# Tuning a nanobody against bacteriohemerythrin, one swap at a time

The nanobody covers a mostly helical surface of bacteriohemerythrin, a bacterial oxygen-binding protein. Acidic side chains mark one part of this surface, and a cluster of aromatic rings lies beside them.

Target sequence: MQRFAWTEQLQTGVPMIDIQHKELVCAVNDLADAIEQGRGSAAIKQLIAFMKYYAEWHFGNEESCAEKYQCPLAEVNRCAHKQFIEMIEELQQQYRDSQADAAIATQIHGKLADWLVNHIMKIDKQIGQHICAHASG

Starting nanobody: QVQLVETGGGLVQPGGSLKLSCAASGSSISDFRLGWYRQAPGKQRELVATMLPNGDSFSEDSVKGRFTISRDNAKNTVYLQMNSLKPEDTAVYYCNALDFTEPRENYWGQGTQVTVSS

Structure prediction before any mutation:
Amino acid sequence: MQRFAWTEQLQTGVPMIDIQHKELVCAVNDLADAIEQGRGSAAIKQLIAFMKYYAEWHFGNEESCAEKYQCPLAEVNRCAHKQFIEMIEELQQQYRDSQADAAIATQIHGKLADWLVNHIMKIDKQIGQHICAHASG
Amino acid sequence: QVQLVETGGGLVQPGGSLKLSCAASGSSISDFRLGWYRQAPGKQRELVATMLPNGDSFSEDSVKGRFTISRDNAKNTVYLQMNSLKPEDTAVYYCNALDFTEPRENYWGQGTQVTVSS
């Protein structure tokens, strides 16, 4: 499974958001490690649950910032975040229904990683640019 | 319920070092996301450093290489080692612990003052 390194091209310019994105990248890589090392379904379930709860918390912080600075993409961002949480919940259910099938766990990792990078590059960077322009004055 | 108490702040000259401690009581913080934040006069509270439950740590760019977050689960304590201190590091430093288990809980300390001046 592919690992994703945080790079400067993912940087939004808002330090709190950038650190939280680094933490999410780390969590996605930990999931890949757990699957490849065969740590078992309990560890994989715990990592997916952590990423879901972490993402919800991070999204709340990001949405509050976007609203505070009246970012044009604030509503698009909120909708994208809701769809991501619904996707994770559906994938968690599929993993449970499959009795912890390793192929489903691999699919979950791929979807989480792809969504995260695309979301940062398409939406979060624009929100970061807007926040930096208005916080600086 | 978790209570956090920061210690170790004080007055220090530029280039000096301090080690902040945040002692937790009430519950184990071994599965929490831990963080240090700071608030300078007239500024918003900002994130300084964090540590995930697995031990991975991250620092804000302005303190990277100078500040190190660590934890001692046996003492239920998180630390911030601050080296090469600069006047712009002057702030009240807050400990944060975020429990992601259900129910999700977010805990803050009262803060400790760090002053860097000649």

Numbering is sequential along each chain and follows no antibody scheme. The binder's CDR2 lies along the target's K22, E23, C26 and D30, while CDR3 meets the target's F50, Y53, Y54 and W57. From CDR1, binder R33 forms a salt bridge with target E23.

The structures here are computed, so every effect on binding is a prediction rather than a measurement. Each mutant carries one swap in the binder and is compared with the working design, the best one so far.

## 1. L52N

Binder L52, in CDR2, rests against the target's E23 and C26. In the prediction, the L52N mutant seems to bind less strongly than the working design, and it is set aside. No reliable pose emerges, so its contacts are unknown. A small polar amide may be a poor substitute for leucine's nonpolar surface.

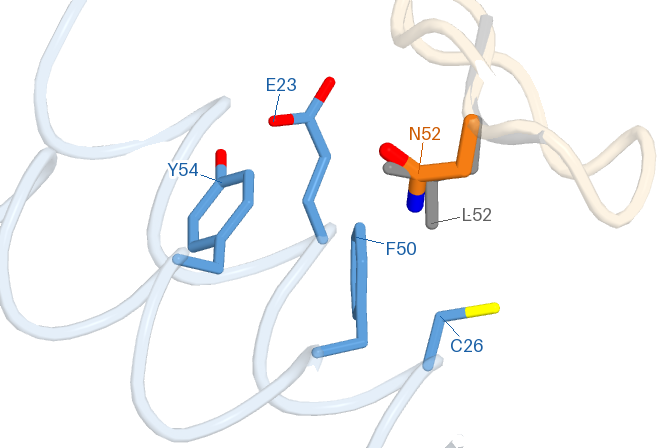
L52N overlaid on the earlier pose, with the old side chain gray, the new one orange, and target E23, C26, F50 and Y54 blue. The close-ups each come from a single predicted structure, whose polar contacts are dashed; only those that persist from model to model count as bonds in the text.

## 2. E102P

Binder E102, in CDR3, only grazes target Y53. Predicted affinity after E102P stands below that of the working design, so glutamate stays. The mutant's placement is uncertain. Proline removes a charge and restricts the backbone, but nothing shows which change matters here.

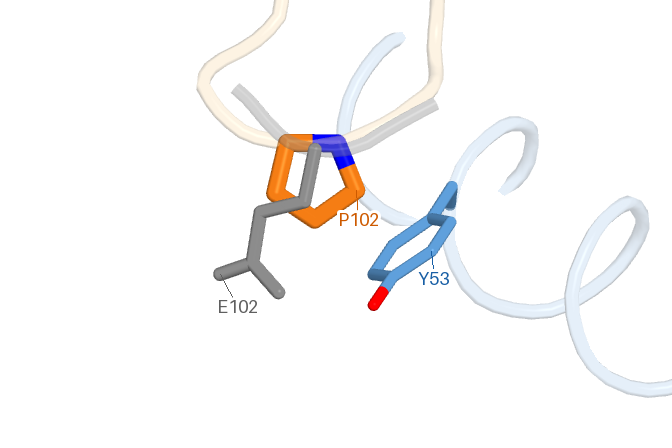
E102P overlaid on the earlier pose, near target Y53.

## 3. R104I

Binder R104, in CDR3, hydrogen-bonds to the backbone of target Y53 and lies against target W57. There is reason to expect that R104I makes binding weaker, and it is dropped. The model gives no trustworthy pose. Isoleucine lacks arginine's reach and its hydrogen-bonding tip, which may explain the loss.

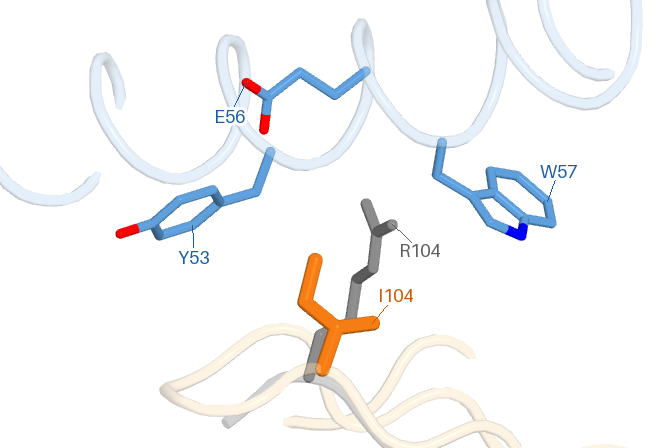
R104I overlaid on the earlier pose, beside target Y53, E56 and W57.

## 4. S59T

Binder S59, in CDR2, makes only glancing contact with target I19. With S59T, the complex is predicted to form less readily, so serine is retained. The mutant cannot be placed with confidence, and the contacts do not explain why an added methyl group should matter.

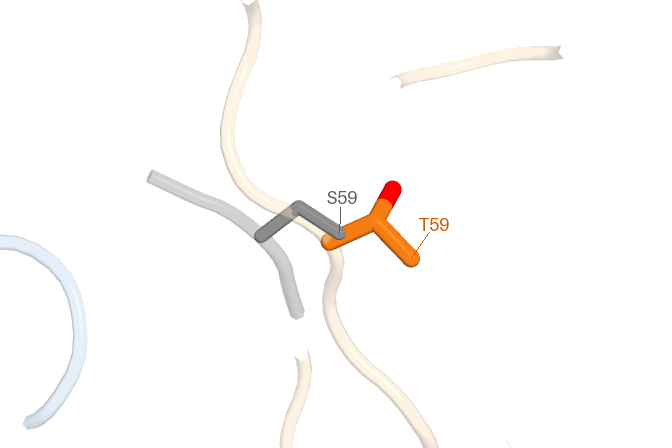
S59T, with no target residue close enough to draw.

## 5. F100Y

Binder F100, in CDR3, nestles among the target's F50, Y53, Y54 and W57. The F100Y mutant performs worse in modeled binding than the working design and is discarded. Its pose is unresolved. The added hydroxyl may be hard to accommodate among closely packed rings.

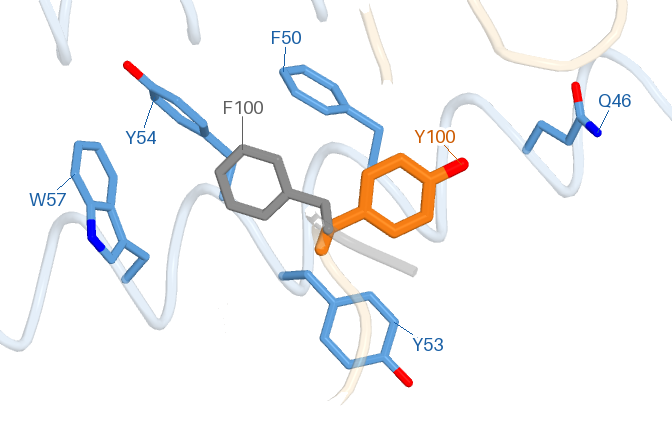
F100Y with target Q46, F50, Y53, Y54 and W57.

## 6. D56R

Binder D56, in CDR2, touches target C26. It seems from the prediction that the D56R mutant binds more strongly, and it becomes the working design.

The arginine keeps the C26 contact and adds a salt bridge with target D30. Target D33 is also nearby, so the swap probably replaces an unwelcome negative charge with a complementary positive one.

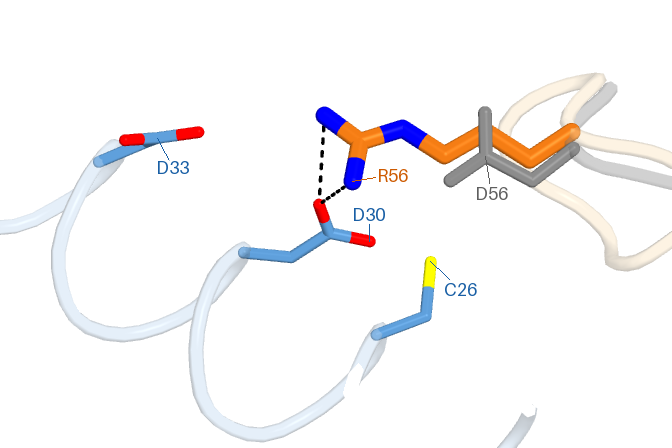
D56R with target C26, D30 and D33.

## 7. N54V

Binder N54, in CDR2, hydrogen-bonds to target D30. Computed affinity after N54V falls below that of the working design, which keeps its asparagine. No dependable pose is found. Valine's side chain cannot donate a hydrogen bond, so it would likely leave the carboxylate short of a partner.

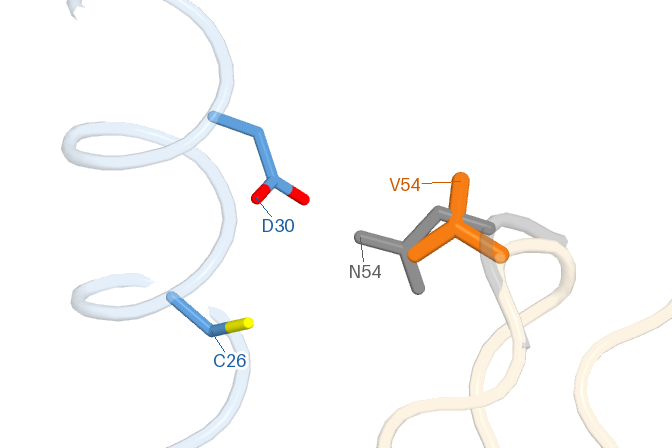
N54V with target C26 and D30.

## 8. T50L

Binder T50, in CDR2, hydrogen-bonds to target E23. T50L is expected to make binding much weaker and is not carried forward. The model cannot settle on a pose. Leucine removes the hydroxyl and probably crowds nonpolar bulk against the glutamate that binder R33 also engages.

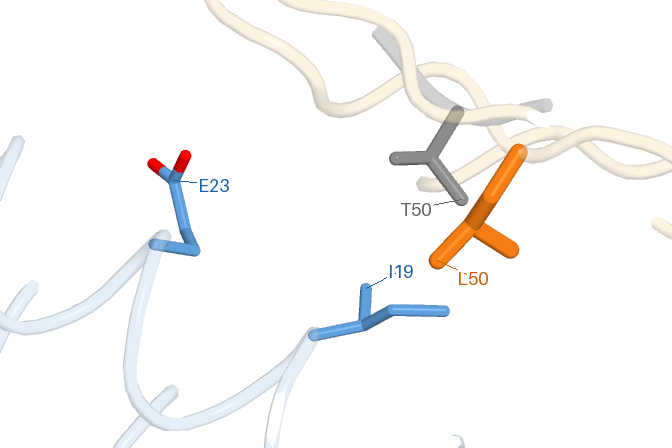
T50L with target I19 and E23.

## 9. L52Y

Binder L52 still lies against target E23 and C26. If it becomes tyrosine, the complex is predicted to form far less readily, so leucine remains. There is no credible pose to inspect. With both asparagine and tyrosine faring poorly, the site may need a nonpolar side chain of moderate size.

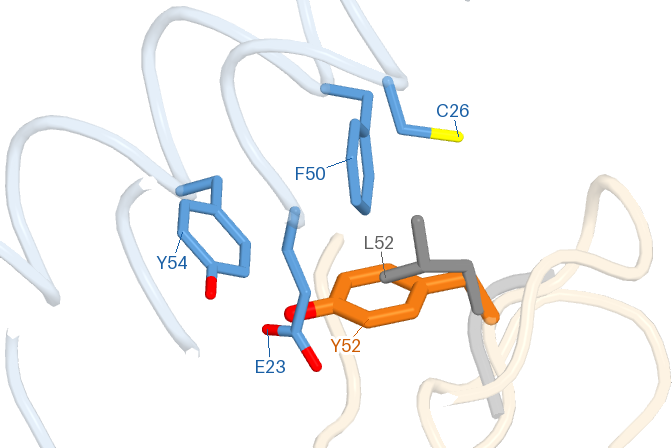
L52Y overlaid on the earlier pose, among target E23, C26, F50 and Y54.

## 10. E102D

In the working design, binder E102 has no lasting contact with the target. The E102D mutant performs far worse in predicted binding and is rejected. Its pose is uncertain, and the contacts offer no explanation. Aspartate keeps the charge but holds it nearer the backbone, which might disturb the loop.

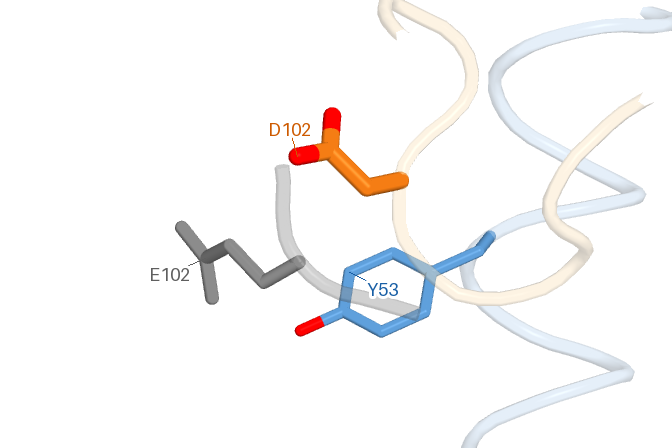
E102D overlaid on the earlier pose, near target Y53.

## 11. E102P

Binder E102, still without a steady partner, is swapped for proline again, this time with D56R present. The mutant seems, in the model, to bind more strongly, and it becomes the working design.

P102 packs against target Y53, while binder L52 loses contact with target C26. Proline's ring suits an aromatic neighbor and may also steady CDR3. The same swap scored as a loss before D56R, so its benefit may depend on that background, although the contacts do not show how.

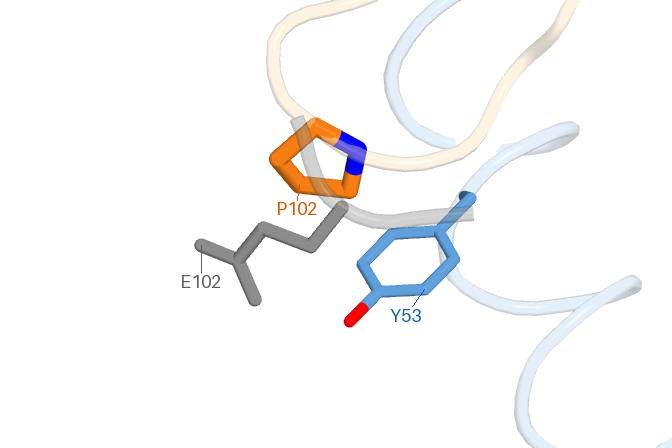
E102P with target Y53.

## 12. F100W

Binder F100 contacts the target's F50, Y53, Y54 and W57. Predicted affinity after F100W stands below that of the working design, and the swap is dropped.

Tryptophan keeps target F50 and Y53 but loses Y54 and W57. Binder R33 gains packing and a hydrogen bond with target Y54, apparently without making up the difference. The larger ring may be unable to seat itself fully in the cluster.

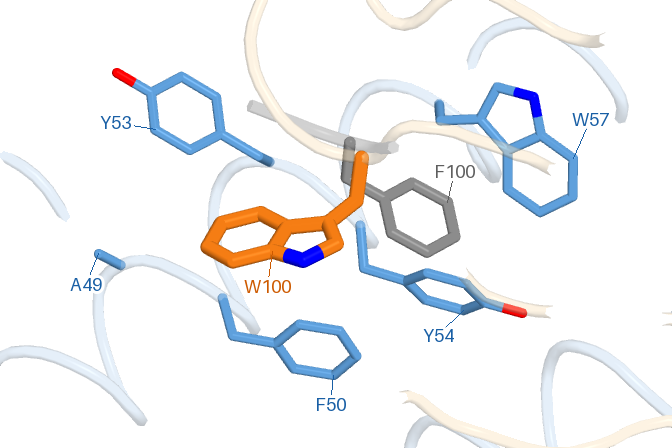
F100W with target A49, F50, Y53, Y54 and W57.

## 13. R104M

In the current model, binder R104 leans on target W57. There is reason to expect weaker binding from R104M, so arginine stays.

Methionine touches target Y53 instead of W57. Like isoleucine, it is uncharged, which suggests that this position benefits from a positive group near the tryptophan ring and the acidic target E56.

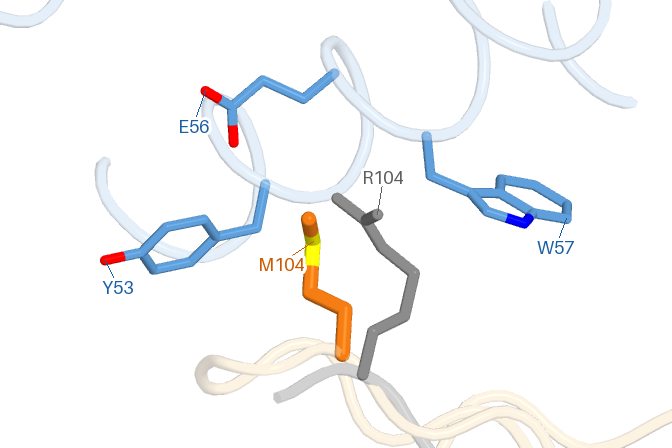
R104M with target Y53, E56 and W57.

## 14. F58V

Binder F58, in CDR2, spans target K22, E23 and C26. With F58V, the modeled complex forms less readily, and phenylalanine is kept.

Valine touches target I19 and K22 but loses E23 and C26. Elsewhere, binder L52 gains packing on target F50, and binder R56 on target D30. These additions probably cannot replace a broad ring lying along the helix.

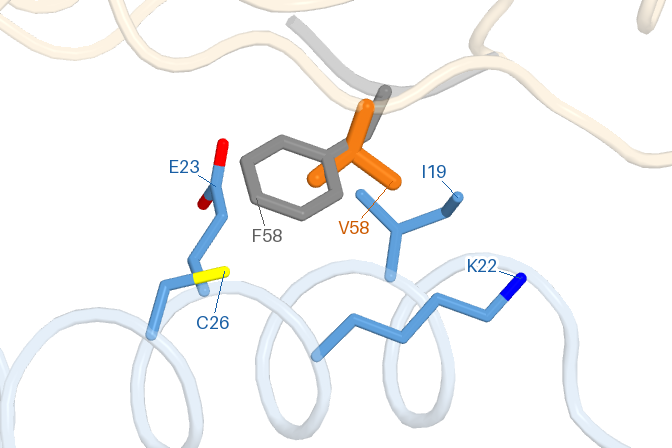
F58V with target I19, K22, E23 and C26.

## 15. F100I

Binder F100 remains in contact with target F50, Y53, Y54 and W57. In predicted binding, the F100I mutant performs better than the working design and takes its place.

Isoleucine packs against target Y53, Y54 and W57, though not F50 in this model. Since the larger tyrosine and tryptophan both fared worse than phenylalanine, a compact nonpolar side chain may simply fit these rings best.

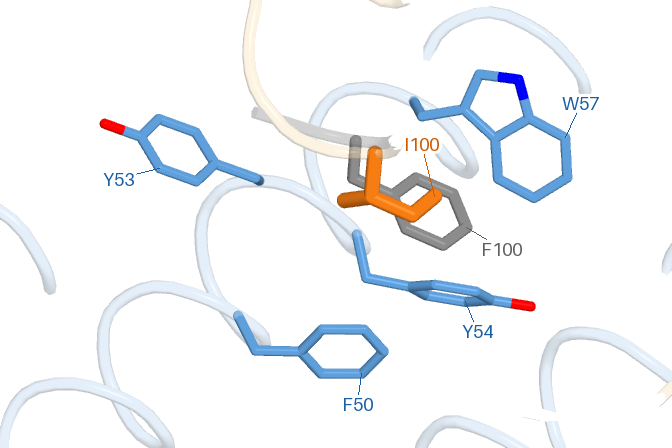
F100I with target F50, Y53, Y54 and W57.

## 16. L52N

Binder L52 now touches only target E23, and asparagine is tried in this newer background. The L52N mutant appears to bind far less strongly in the prediction, so leucine stays. Again, no reliable pose results. Leucine may fill space or support CDR2 in ways that its limited contact understates.

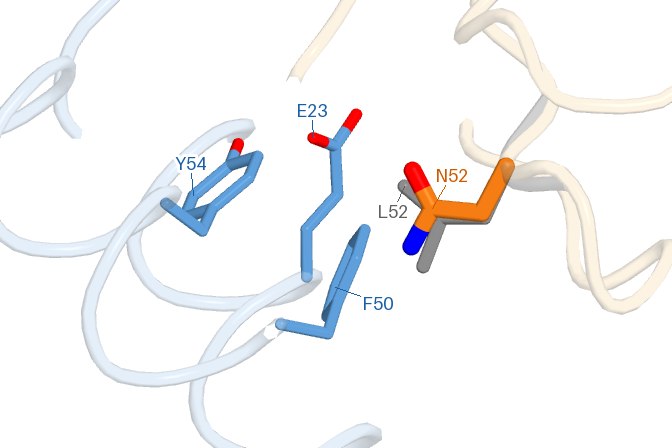
L52N overlaid on the earlier pose, near target E23, F50 and Y54.

## 17. D99R

Binder D99, in CDR3, makes no persistent contact with the target. Computed affinity after D99R stands above that of the working design, and the swap is carried forward.

Arginine finds no steady partner either, and salt bridges are lost between binder D61 and target K22 and between binder R104 and target E56. The contacts therefore do not explain the gain. A more positive binder might suit this acidic surface at longer range.

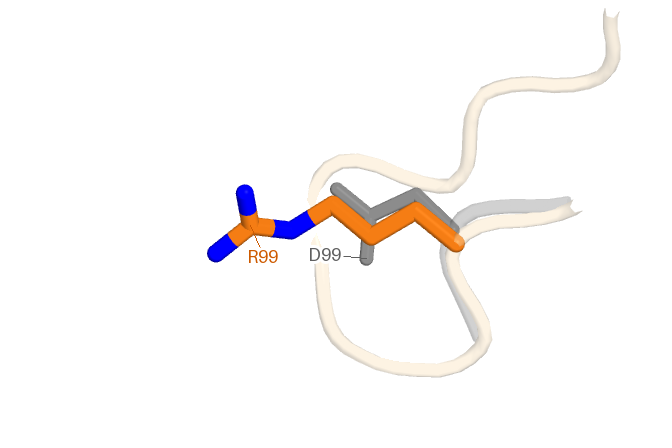
D99R, with no target residue close enough to draw.

## 18. I100F

Binder I100 now contacts target F50 as well as Y53, Y54 and W57, and this swap restores the original phenylalanine. I100F is expected to make binding weaker, so isoleucine is retained.

Phenylalanine touches the same rings, but binder R104 loses its hydrogen bond to the backbone of target Y53. The extra bulk may nudge CDR3 out of position, consistent with the earlier preference for isoleucine.

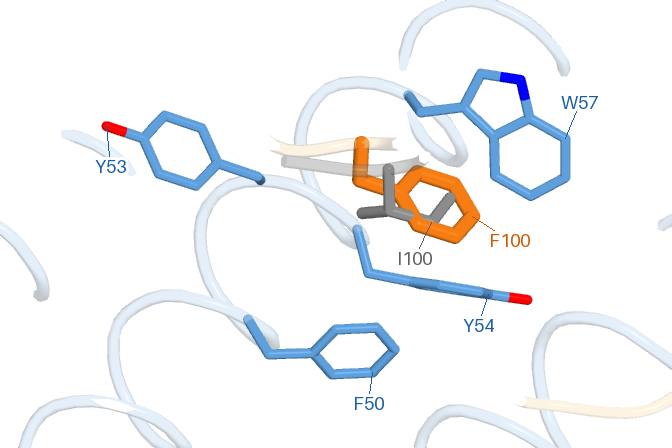
I100F with target F50, Y53, Y54 and W57.

## The resulting design

The best design carries D56R/D99R/I100/P102 at the altered positions, the product of the swaps D56R/D99R/F100I/E102P. It is predicted to bind far better than the starting nanobody, and its interface is modeled with confidence.

Final nanobody: QVQLVETGGGLVQPGGSLKLSCAASGSSISDFRLGWYRQAPGKQRELVATMLPNGRSFSEDSVKGRFTISRDNAKNTVYLQMNSLKPEDTAVYYCNALRITPPRENYWGQGTQVTVSS

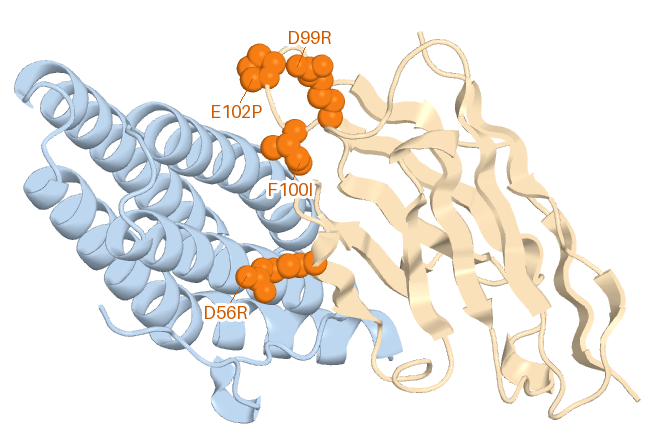
The whole final complex, with the target pale blue, the binder pale orange, and side chains that differ from the start as orange spheres.

## What this target wants from a binder

Along the target's acidic stretch, the predictions favor hydrogen-bond donors and positive charge: binder T50 and R33 toward target E23, and binder N54 and R56 toward target D30. Between them, they favor a medium nonpolar side chain at binder position 52 and a broad ring at 58.

At the target's aromatic cluster, they favor compact isoleucine at binder position 100 and arginine at 104, along with proline at 102 once R56 is present. Binder P53, L98 and T101 also pack here, though these, like R33, were never varied. Arginine at binder position 99 is favored without a steady contact.

The predictions argue against nonpolar replacements at binder positions 50, 54 and 104, asparagine or tyrosine at 52, a small side chain at 58, and aromatic bulk at 100. They also disfavor acidic residues at binder positions 56 and 99, and even the conservative swaps S59T and E102D.